Researcher: The target is a bacterial DUF1249 domain-containing protein, possibly just one domain of it, and the binder is a 75-residue minibinder.

Target sequence: MENKEKYLELKEFHFLCEKNYLLFSQLLPDLQKEKTLSFGIPLGNFKLNEVSIYLSEVSKFTSDIKICFSAELSEKIEIEVRLYHEAKMCEVIRFQGFHQSLISIFPSKIKFGFTKDEKFQWNSFLNKFLIICKESGRSLENFIPSRI

Starting binder: MLSEDELERLREIFRRHKIDPRGAEEALARVASMVARGRIDRAKAAVYLKMQLGQDREQFDEVAEVLKEGWEEAQ

In silico complex, binder last:
């Protein structure tokens, strides 16, 4: 018999990886074409912070994404994600700048389930971050100085 | 379904890359069971093996080549 607790954790992690791939597919029209995208999102005290996403093709079956943004004043965050196109899954492969208090950039209504598993924590952060990007992302090109 | 031929080819890849044989057999057994029960498809099986065994990109590509016939037929 499989360990029920280990099986459930694996299922939850794989589902998270599938959800994150879906969110990327909704943010970026073509996941297999190299591109760079920049936009603003409200972080912390509703200030508009620039997020940059760099998509590159790495191998026959995979692509890599690098996400760059600034947290509290000058704090620079980089998230590297590997996309597995045939499986429609992705995972965070490197997270520079991660720390527990980083979750404070999210609205207080967003709940985090914390586990001991660092990879689960990274991919959970990515999930919430991508949801905010999808729901609250704004084109920087639409910023127009005051006409008054 | 993973065939015995596919399993033997995967074991050969793992041996060449010096992956721990006991860990490799445990991962293969779990993944083969999931595929046989319809819990995951062959594309997901490749990713599960990568995540369980800590494979680098080259190792993943070799595993994915063994498993890819099912991906193309499903499309």
């Amino acid at each position: 018999m499989e360990n029920k607790e280990k099986y459930l954790e694996l299922k939850e992690f794989h589902f998270l990886c599938e959800k994150n791939y879906l969110l990327f597919s909704q943010l970026l029209p073509d996941l297999q074409k190299e591109k760079t995208l920049s936009f603003g999102i409200p972080l912390g005290n509703f200030k508009l912070n620039e997020v940059s996403i760099y998509l590159s093709e790495v191998s026959k079956f995979t692509s890599d994404i690098k996400i760059c943004f600034s947290a509290e004043l000058s704090e620079k965050i980089e998230i590297e994600v590997r996309l597995y196109h045939e499986a429609k899954m992705c995972e965070v492969i490197r997270f520079q700048g991660f720390h527990q208090s980083l979750i404070s950039i999210f609205p207080s209504k967003i709940k985090f389930g914390f586990t001991k598993d660092e990879k689960f924590q990274w991919n959970s952060f990515l999930n919430k971050f991508l949801i905010i990007c999808k729901e609250s992302g704004r084109s920087l090109e639409n910023f127009i100085p005051s006409r008054i | 379904m993973l065939s015995e031929d596919e399993l033997e080819r995967l074991r050969e890849i793992f041996r060449r890359h010096k992956i721990d044989p006991r860990g490799a057999e445990e991962a293969l057994a779990r993944v083969a069971s999931m595929v046989a029960r319809g819990r995951i498809d062959r594309a997901k099986a490749a990713v599960y093996l990568k995540m369980q065994l800590g494979q680098d990109r080259e190792q993943f590509d070799e595993v994915a080549e063994v498993l890819k016939e099912g991906w193309e037929e499903a499309q």

Where is the site?

Modeller: It spans a helical stretch of the target from Asn3 to Glu18, a strand-and-loop region from Val58 to Asp64, and a segment from Arg82 to Glu91. All structures and effects here come from prediction, with nothing measured. Each design adds binder mutations to the template, the best design so far, and replaces it only by doing better.

Researcher: Do R30Y, A43K and A64H make the predicted association less stable?

Modeller: Yes, much less stable, with no reliable pose. In the template, binder Arg30 grazes target Leu10, Ala43 sits against target Glu86 and Ala87, and Ala64 meets target Phe61. Lysine may crowd the space alanine fits, but the mutations cannot be separated.

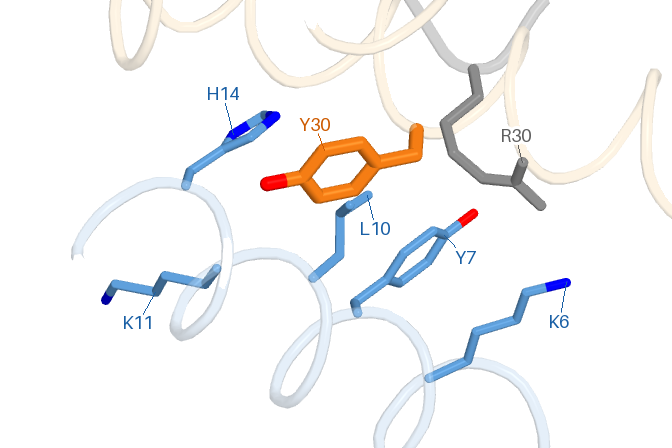
R30Y near target Tyr7 and Leu10, with the old side chain gray, the new one orange and target residues blue. In every panel, a dashed line is a polar contact in that particular model; only those that persist from model to model count as bonds in the text.

Researcher: What's the binding verdict on A43V, R57F and E65F?

Modeller: Unfavorable: far weaker predicted binding, and the pose is uncertain. Binder Arg57 normally lies against target Val58, while Glu65 forms a salt bridge with target Lys60. Phenylalanine cannot supply that charge pairing, and valine adds bulk at position 43.

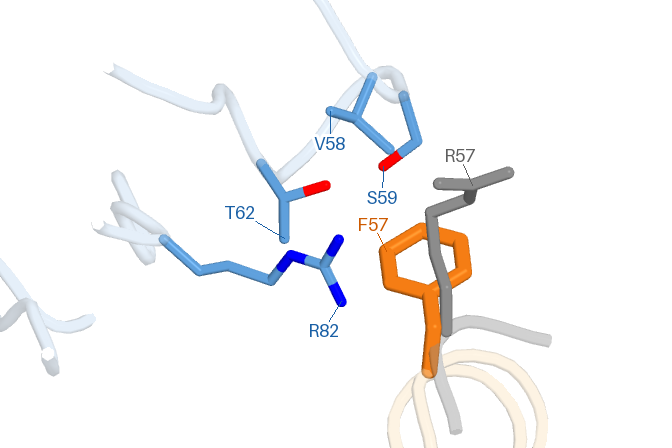
R57F with target Val58, Thr62 and Arg82.

Researcher: Tell me whether R30Y, M34E, R42Q and M51H improve predicted affinity.

Modeller: Yes, predicted affinity improves, and this becomes the template. In helix 2, binder Tyr30 now rests on target Tyr7, and Glu34 pairs with target Lys11 where methionine had no steady contact. Binder Met51 lay against target Phe13, Met89 and Glu91; histidine keeps the Phe13 contact and hydrogen bonds to target His14 and Glu91, plausibly suiting a partly polar patch. Binder Gln42 makes no lasting contact, while Glu26 gains a bridge to target Lys6. Credit belongs to the group.

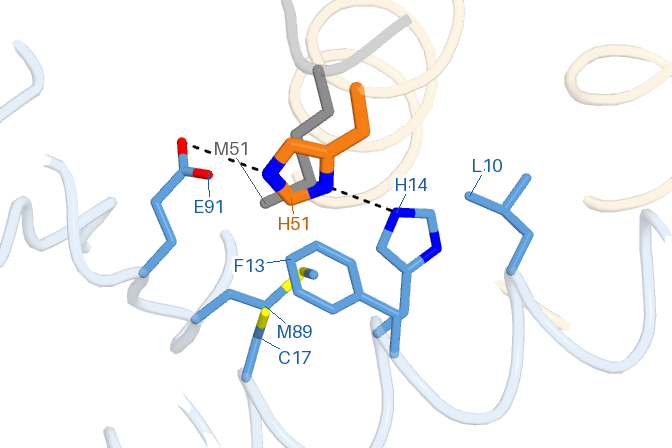
M51H with target Phe13, His14 and Glu91.

Researcher: Do V47L, R57K and K68R destabilize the modelled complex?

Modeller: Yes, the modelled association is much less stable, conservative though they look. Binder Val47 normally fits against target Tyr84 and Met89, Arg57 against target Val58 and Arg82, and Lys68 against target Phe61. Shape may matter here, but no dependable pose shows how.

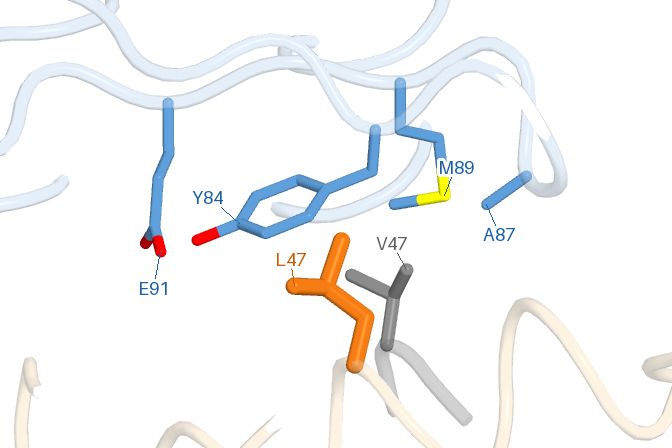
V47L with target Tyr84 and Met89.

Researcher: How is binding expected to fare with E26Q and K44Y?

Modeller: Unfavorably: far weaker in the prediction, with no convincing placement. Each removes a charge from a salt bridge, binder Glu26 with target Lys6 and binder Lys44 with target Glu18. Lys44 also hydrogen bonds to the backbone of target Ala87, so losing these polar anchors is a plausible cause.

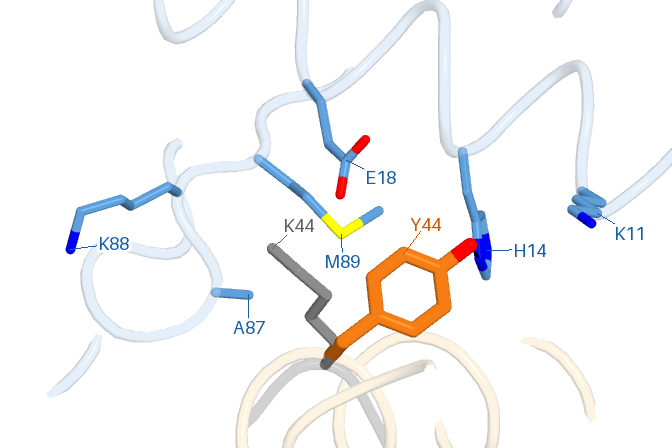
K44Y with target Glu18, Ala87 and Met89.

Researcher: Do E34D and H51Y raise predicted affinity?

Modeller: No, predicted affinity drops. Binder Asp34 keeps the bridge to target Lys11 and adds a hydrogen bond to target Tyr7. Binder Tyr51 reaches target Leu10 but loses histidine's hydrogen bond to target His14. The bridges from binder Glu26 and Lys44 also disappear, suggesting that the new contacts come at the cost of the wider fit.

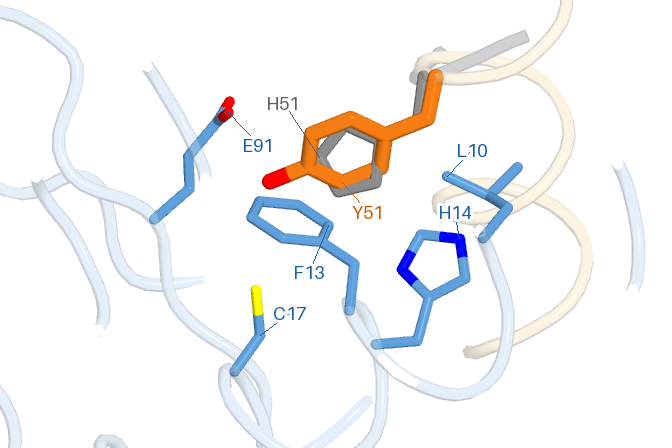
H51Y with target Leu10, Phe13, His14 and Glu91.

Researcher: Is the predicted association less stable with K18G, Q52L and A64H?

Modeller: No, it is predicted to be more stable, and all three enter the template. Binder Gln52 touched target Leu10; leucine covers target Tyr7 too, a sensible hydrophobic match. Binder His64 keeps alanine's contact with target Phe61 and adds a hydrogen bond to target Glu86, which binder Lys68 now pairs with as well. Binder loop position 18 has no steady contact either way. A64H and R30Y both appeared in the first design, so a poor group can contain acceptable mutations.

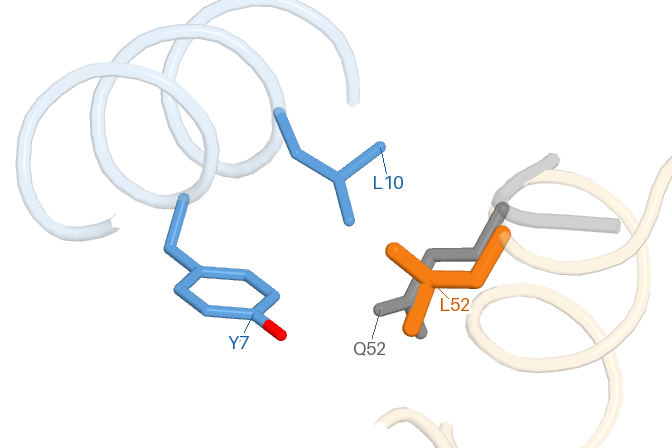
Q52L with target Tyr7 and Leu10.

Researcher: What's the binding verdict on R39E and E73A?

Modeller: Favorable: stronger predicted binding, so both are carried forward. Binder Arg39, in a loop, sat near the like-charged target Lys11. Glutamate makes no steady contact, and neither does either residue at binder position 73. Relief of repulsion is a reasonable guess, though R39E is not tested alone.

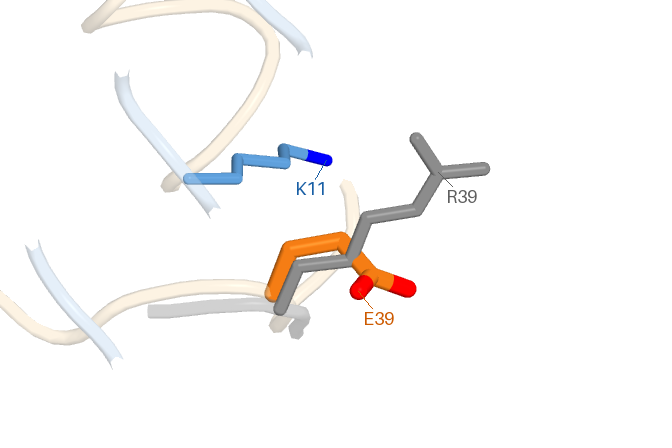
R39E with target Lys11.

Researcher: Tell me whether E26N, E34R, Y48R and R57E improve modelled affinity.

Modeller: No, modelled affinity drops sharply. Binder Arg48 gains a bridge to target Glu18 but gives up tyrosine's contact with target Leu10. Binder Glu57 pairs with target Arg82, replacing arginine's bridge to target Asp64. Meanwhile, binder positions 26 and 34 lose their bridges to target Lys6 and Lys11. The new pairs apparently cannot make up for the old.

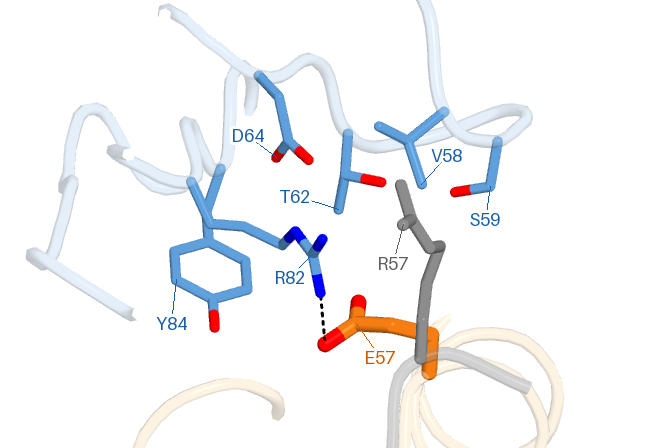
R57E with target Val58, Asp64 and Arg82.

Researcher: Do E26G, D61L and K68H make the computed association less stable?

Modeller: Yes, much less stable. Binder Gly26 has no side chain to reach target Asn3 or Lys6, and Leu61 loses aspartate's hydrogen bond to target Ser59. Binder His68 still touches target Phe61 but offers target Glu86 a hydrogen bond in place of a salt bridge. Polar anchoring seems to suffer on both helices 2 and 4.

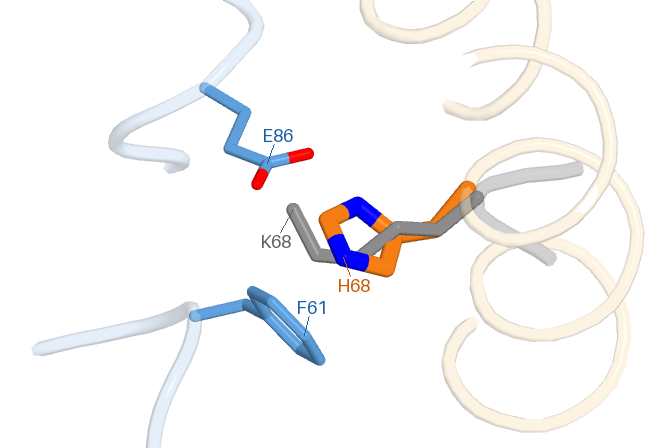
K68H with target Phe61 and Glu86.

Researcher: Where do Q55L and H64Y leave predicted binding?

Modeller: Unfavorably placed: weaker predicted binding. Binder Tyr64 contacts target Phe61 and hydrogen bonds to target Glu86 just as histidine does, and binder position 55 stays clear of the target. Some contacts slip elsewhere, including binder Tyr48 on target Leu10, but the mutated residues' own contacts don't explain the decline.

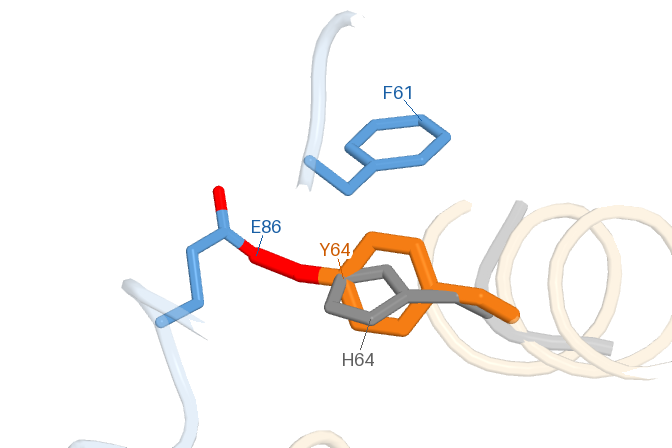
H64Y with target Phe61 and Glu86.

Researcher: Does predicted affinity improve with Y30I, E34D, H51G and F60W?

Modeller: No, predicted affinity falls steeply, and the binder has no reliable placement. Glycine removes binder His51's hydrogen bonds and can destabilize a helix. Isoleucine replaces the binder ring on target Tyr7, aspartate shortens the reach toward target Lys11, and tryptophan enlarges binder Phe60 against target Thr62 and Tyr84. Any could contribute.

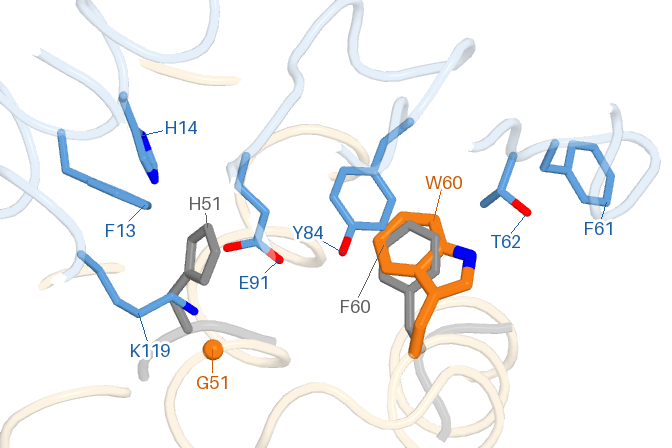
F60W and H51G with target Phe13, His14, Thr62, Tyr84 and Glu91.

Researcher: Do H64V and K68Y destabilize the predicted association?

Modeller: Yes, it becomes less stable. Both binder residues still touch target Phe61, but target Glu86 loses its hydrogen bond from position 64 and its salt bridge from position 68. Binder Arg57 also loses its contacts. Packing alone seems a poor substitute beside this acidic residue.

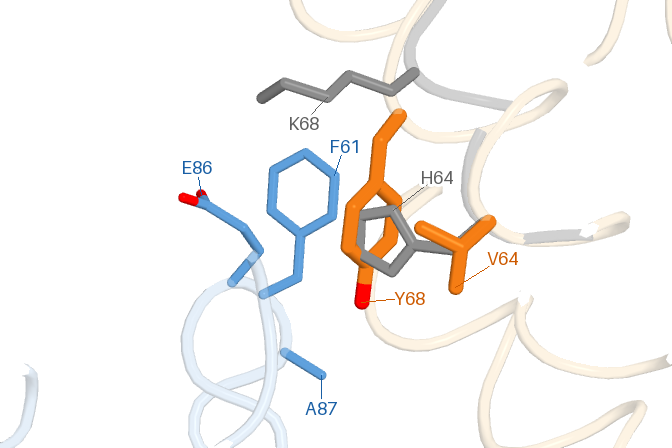
K68Y and H64V with target Phe61 and Glu86.

Researcher: What's the binding verdict on E26Y, Y48R, F60W and E65K?

Modeller: Unfavorable: much weaker predicted binding. Binder Arg48 keeps contact with target Leu10 and His14, but Tyr26 trades the bridge to target Lys6 for contact with target Tyr7. Binder Trp60 loses target Thr62, and Lys65 lets go of target Lys60 and Phe61, as charge reversal would suggest.

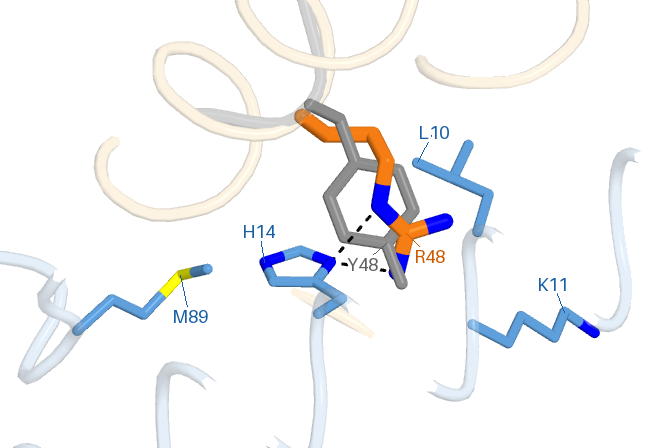
Y48R with target Leu10 and His14.

Researcher: Tell me whether F60L and E65D improve computed affinity.

Modeller: No, computed affinity drops a long way. Binder Leu60 keeps target Tyr84 but loses target Thr62. Binder Asp65 still pairs with target Lys60 but no longer lies against target Phe61, and binder His64 loses target Glu86. Matching hydrophobicity and charge is apparently insufficient when side chains shrink.

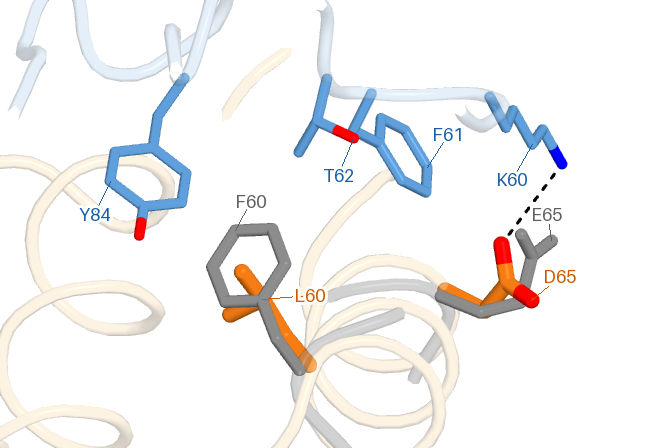
F60L and E65D with target Lys60, Phe61, Thr62 and Tyr84.

Researcher: Is the modelled association less stable with R57K and E65K?

Modeller: Yes, less stable. Binder Lys57 stays near target Arg82 but loses arginine's contact with target Val58 and bridge to target Asp64. Arginine's broader, longer-reaching tip may fit better. Binder Lys65 again makes no steady contact, so either mutation could be responsible.

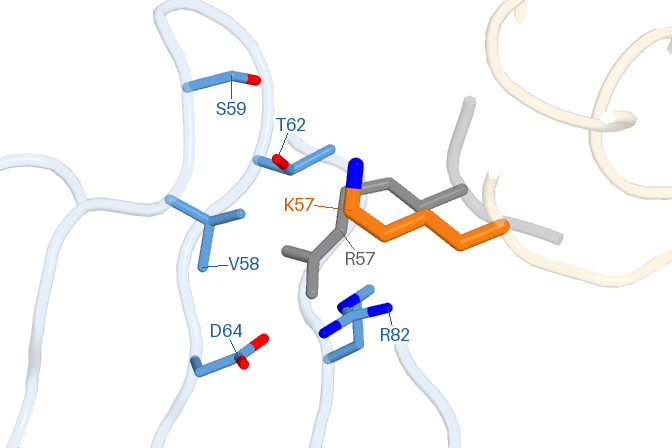
R57K with target Val58, Asp64 and Arg82.

Researcher: How does predicted binding respond to K50M, R57V and F60V?

Modeller: Unfavorably: it is predicted to be far weaker. Binder Met50 loses lysine's bridge to target Glu91 and contact with target Tyr84. Both binder valines touch Tyr84, but position 57 loses target Asp64 and position 60 loses target Thr62. These nonpolar replacements probably lack the necessary charge and reach.

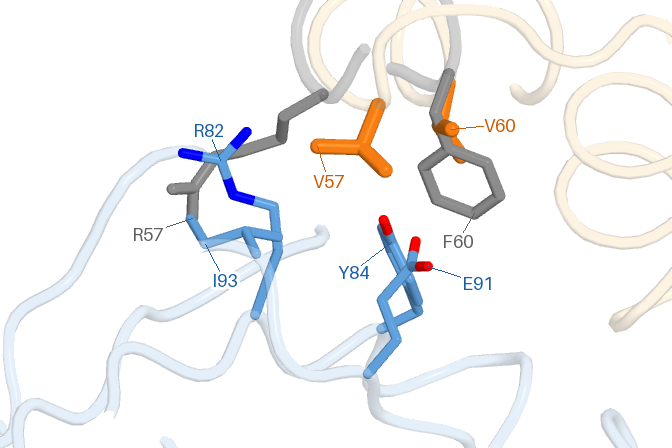
R57V and F60V with target Arg82, Tyr84 and Glu91, the old binder overlaid on the new pose.

Researcher: Do A43V, V47I and Y48H improve predicted affinity?

Modeller: No, predicted affinity drops greatly. Binder Val43 and Ile47 keep their predecessors' partners, while His48 hydrogen bonds to target His14 but loses target Leu10. Neighboring binder Lys44 loses its hydrogen bond to the target backbone, and Lys50 leaves target Tyr84. Extra bulk may shift helix 3, though the contacts only hint at it.

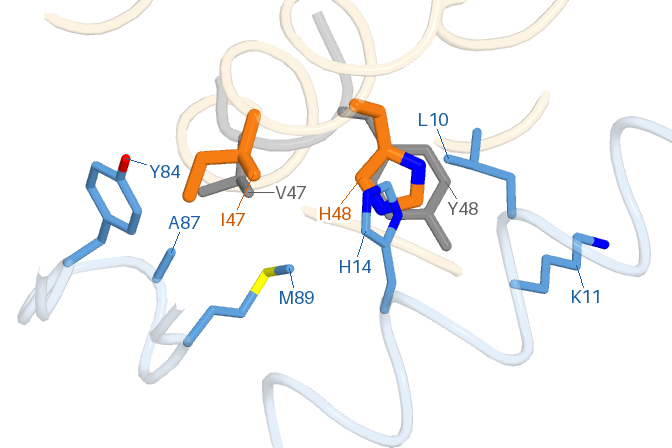
V47I and Y48H with target Leu10, His14, Tyr84 and Met89.

Researcher: Which design is best overall?

Modeller: The template completed by R39E and E73A, which also carries K18G, R30Y, M34E, R42Q, M51H, Q52L and A64H. It is predicted to bind far better than the starting binder, with a confidently modelled interface.

Final binder: MLSEDELERLREIFRRHGIDPRGAEEALAYVASEVARGEIDQAKAAVYLKHLLGQDREQFDEVHEVLKEGWEAAQ

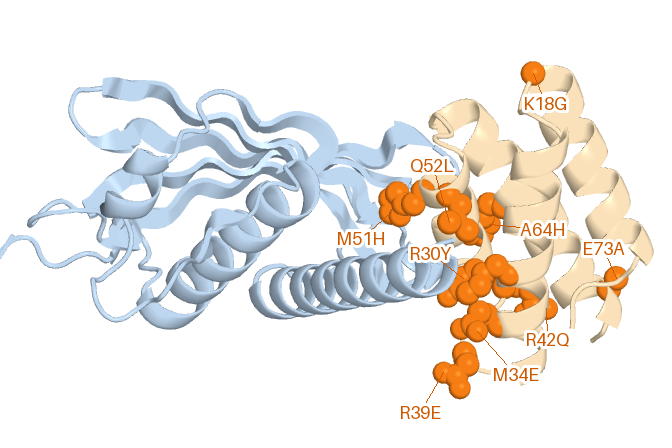
The final complex, with the target pale blue, the binder pale orange and side chains that differ from the start as orange spheres.

Researcher: What does this target want from a binder?

Modeller: Mutations always come in groups, so individual preferences are inferences. On helix 2, the predictions favor glutamates at binder positions 26 and 34, facing target Lys6 and Lys11, and tyrosine at 30 against target Tyr7.

On helix 3, they favor compact Ala43 and Val47 against the target's Tyr84 to Met89 stretch, and Tyr48 and Leu52 over target Leu10. Binder Lys44 and Lys50 answer target Glu18 and Glu91, while His51 combines packing with hydrogen bonds.

On helix 4, they favor binder Arg57 toward target Asp64, Phe60 spanning target Thr62 and Tyr84, and Asp61 toward target Ser59. Binder His64, Glu65 and Lys68 all rest on target Phe61 while serving target Glu86 or Lys60.

The predictions argue against removing or reversing those paired charges, enlarging binder positions 43 and 47, resizing binder Phe60, or placing a positive charge near target Lys11. Even conservative swaps at this interface deserve caution.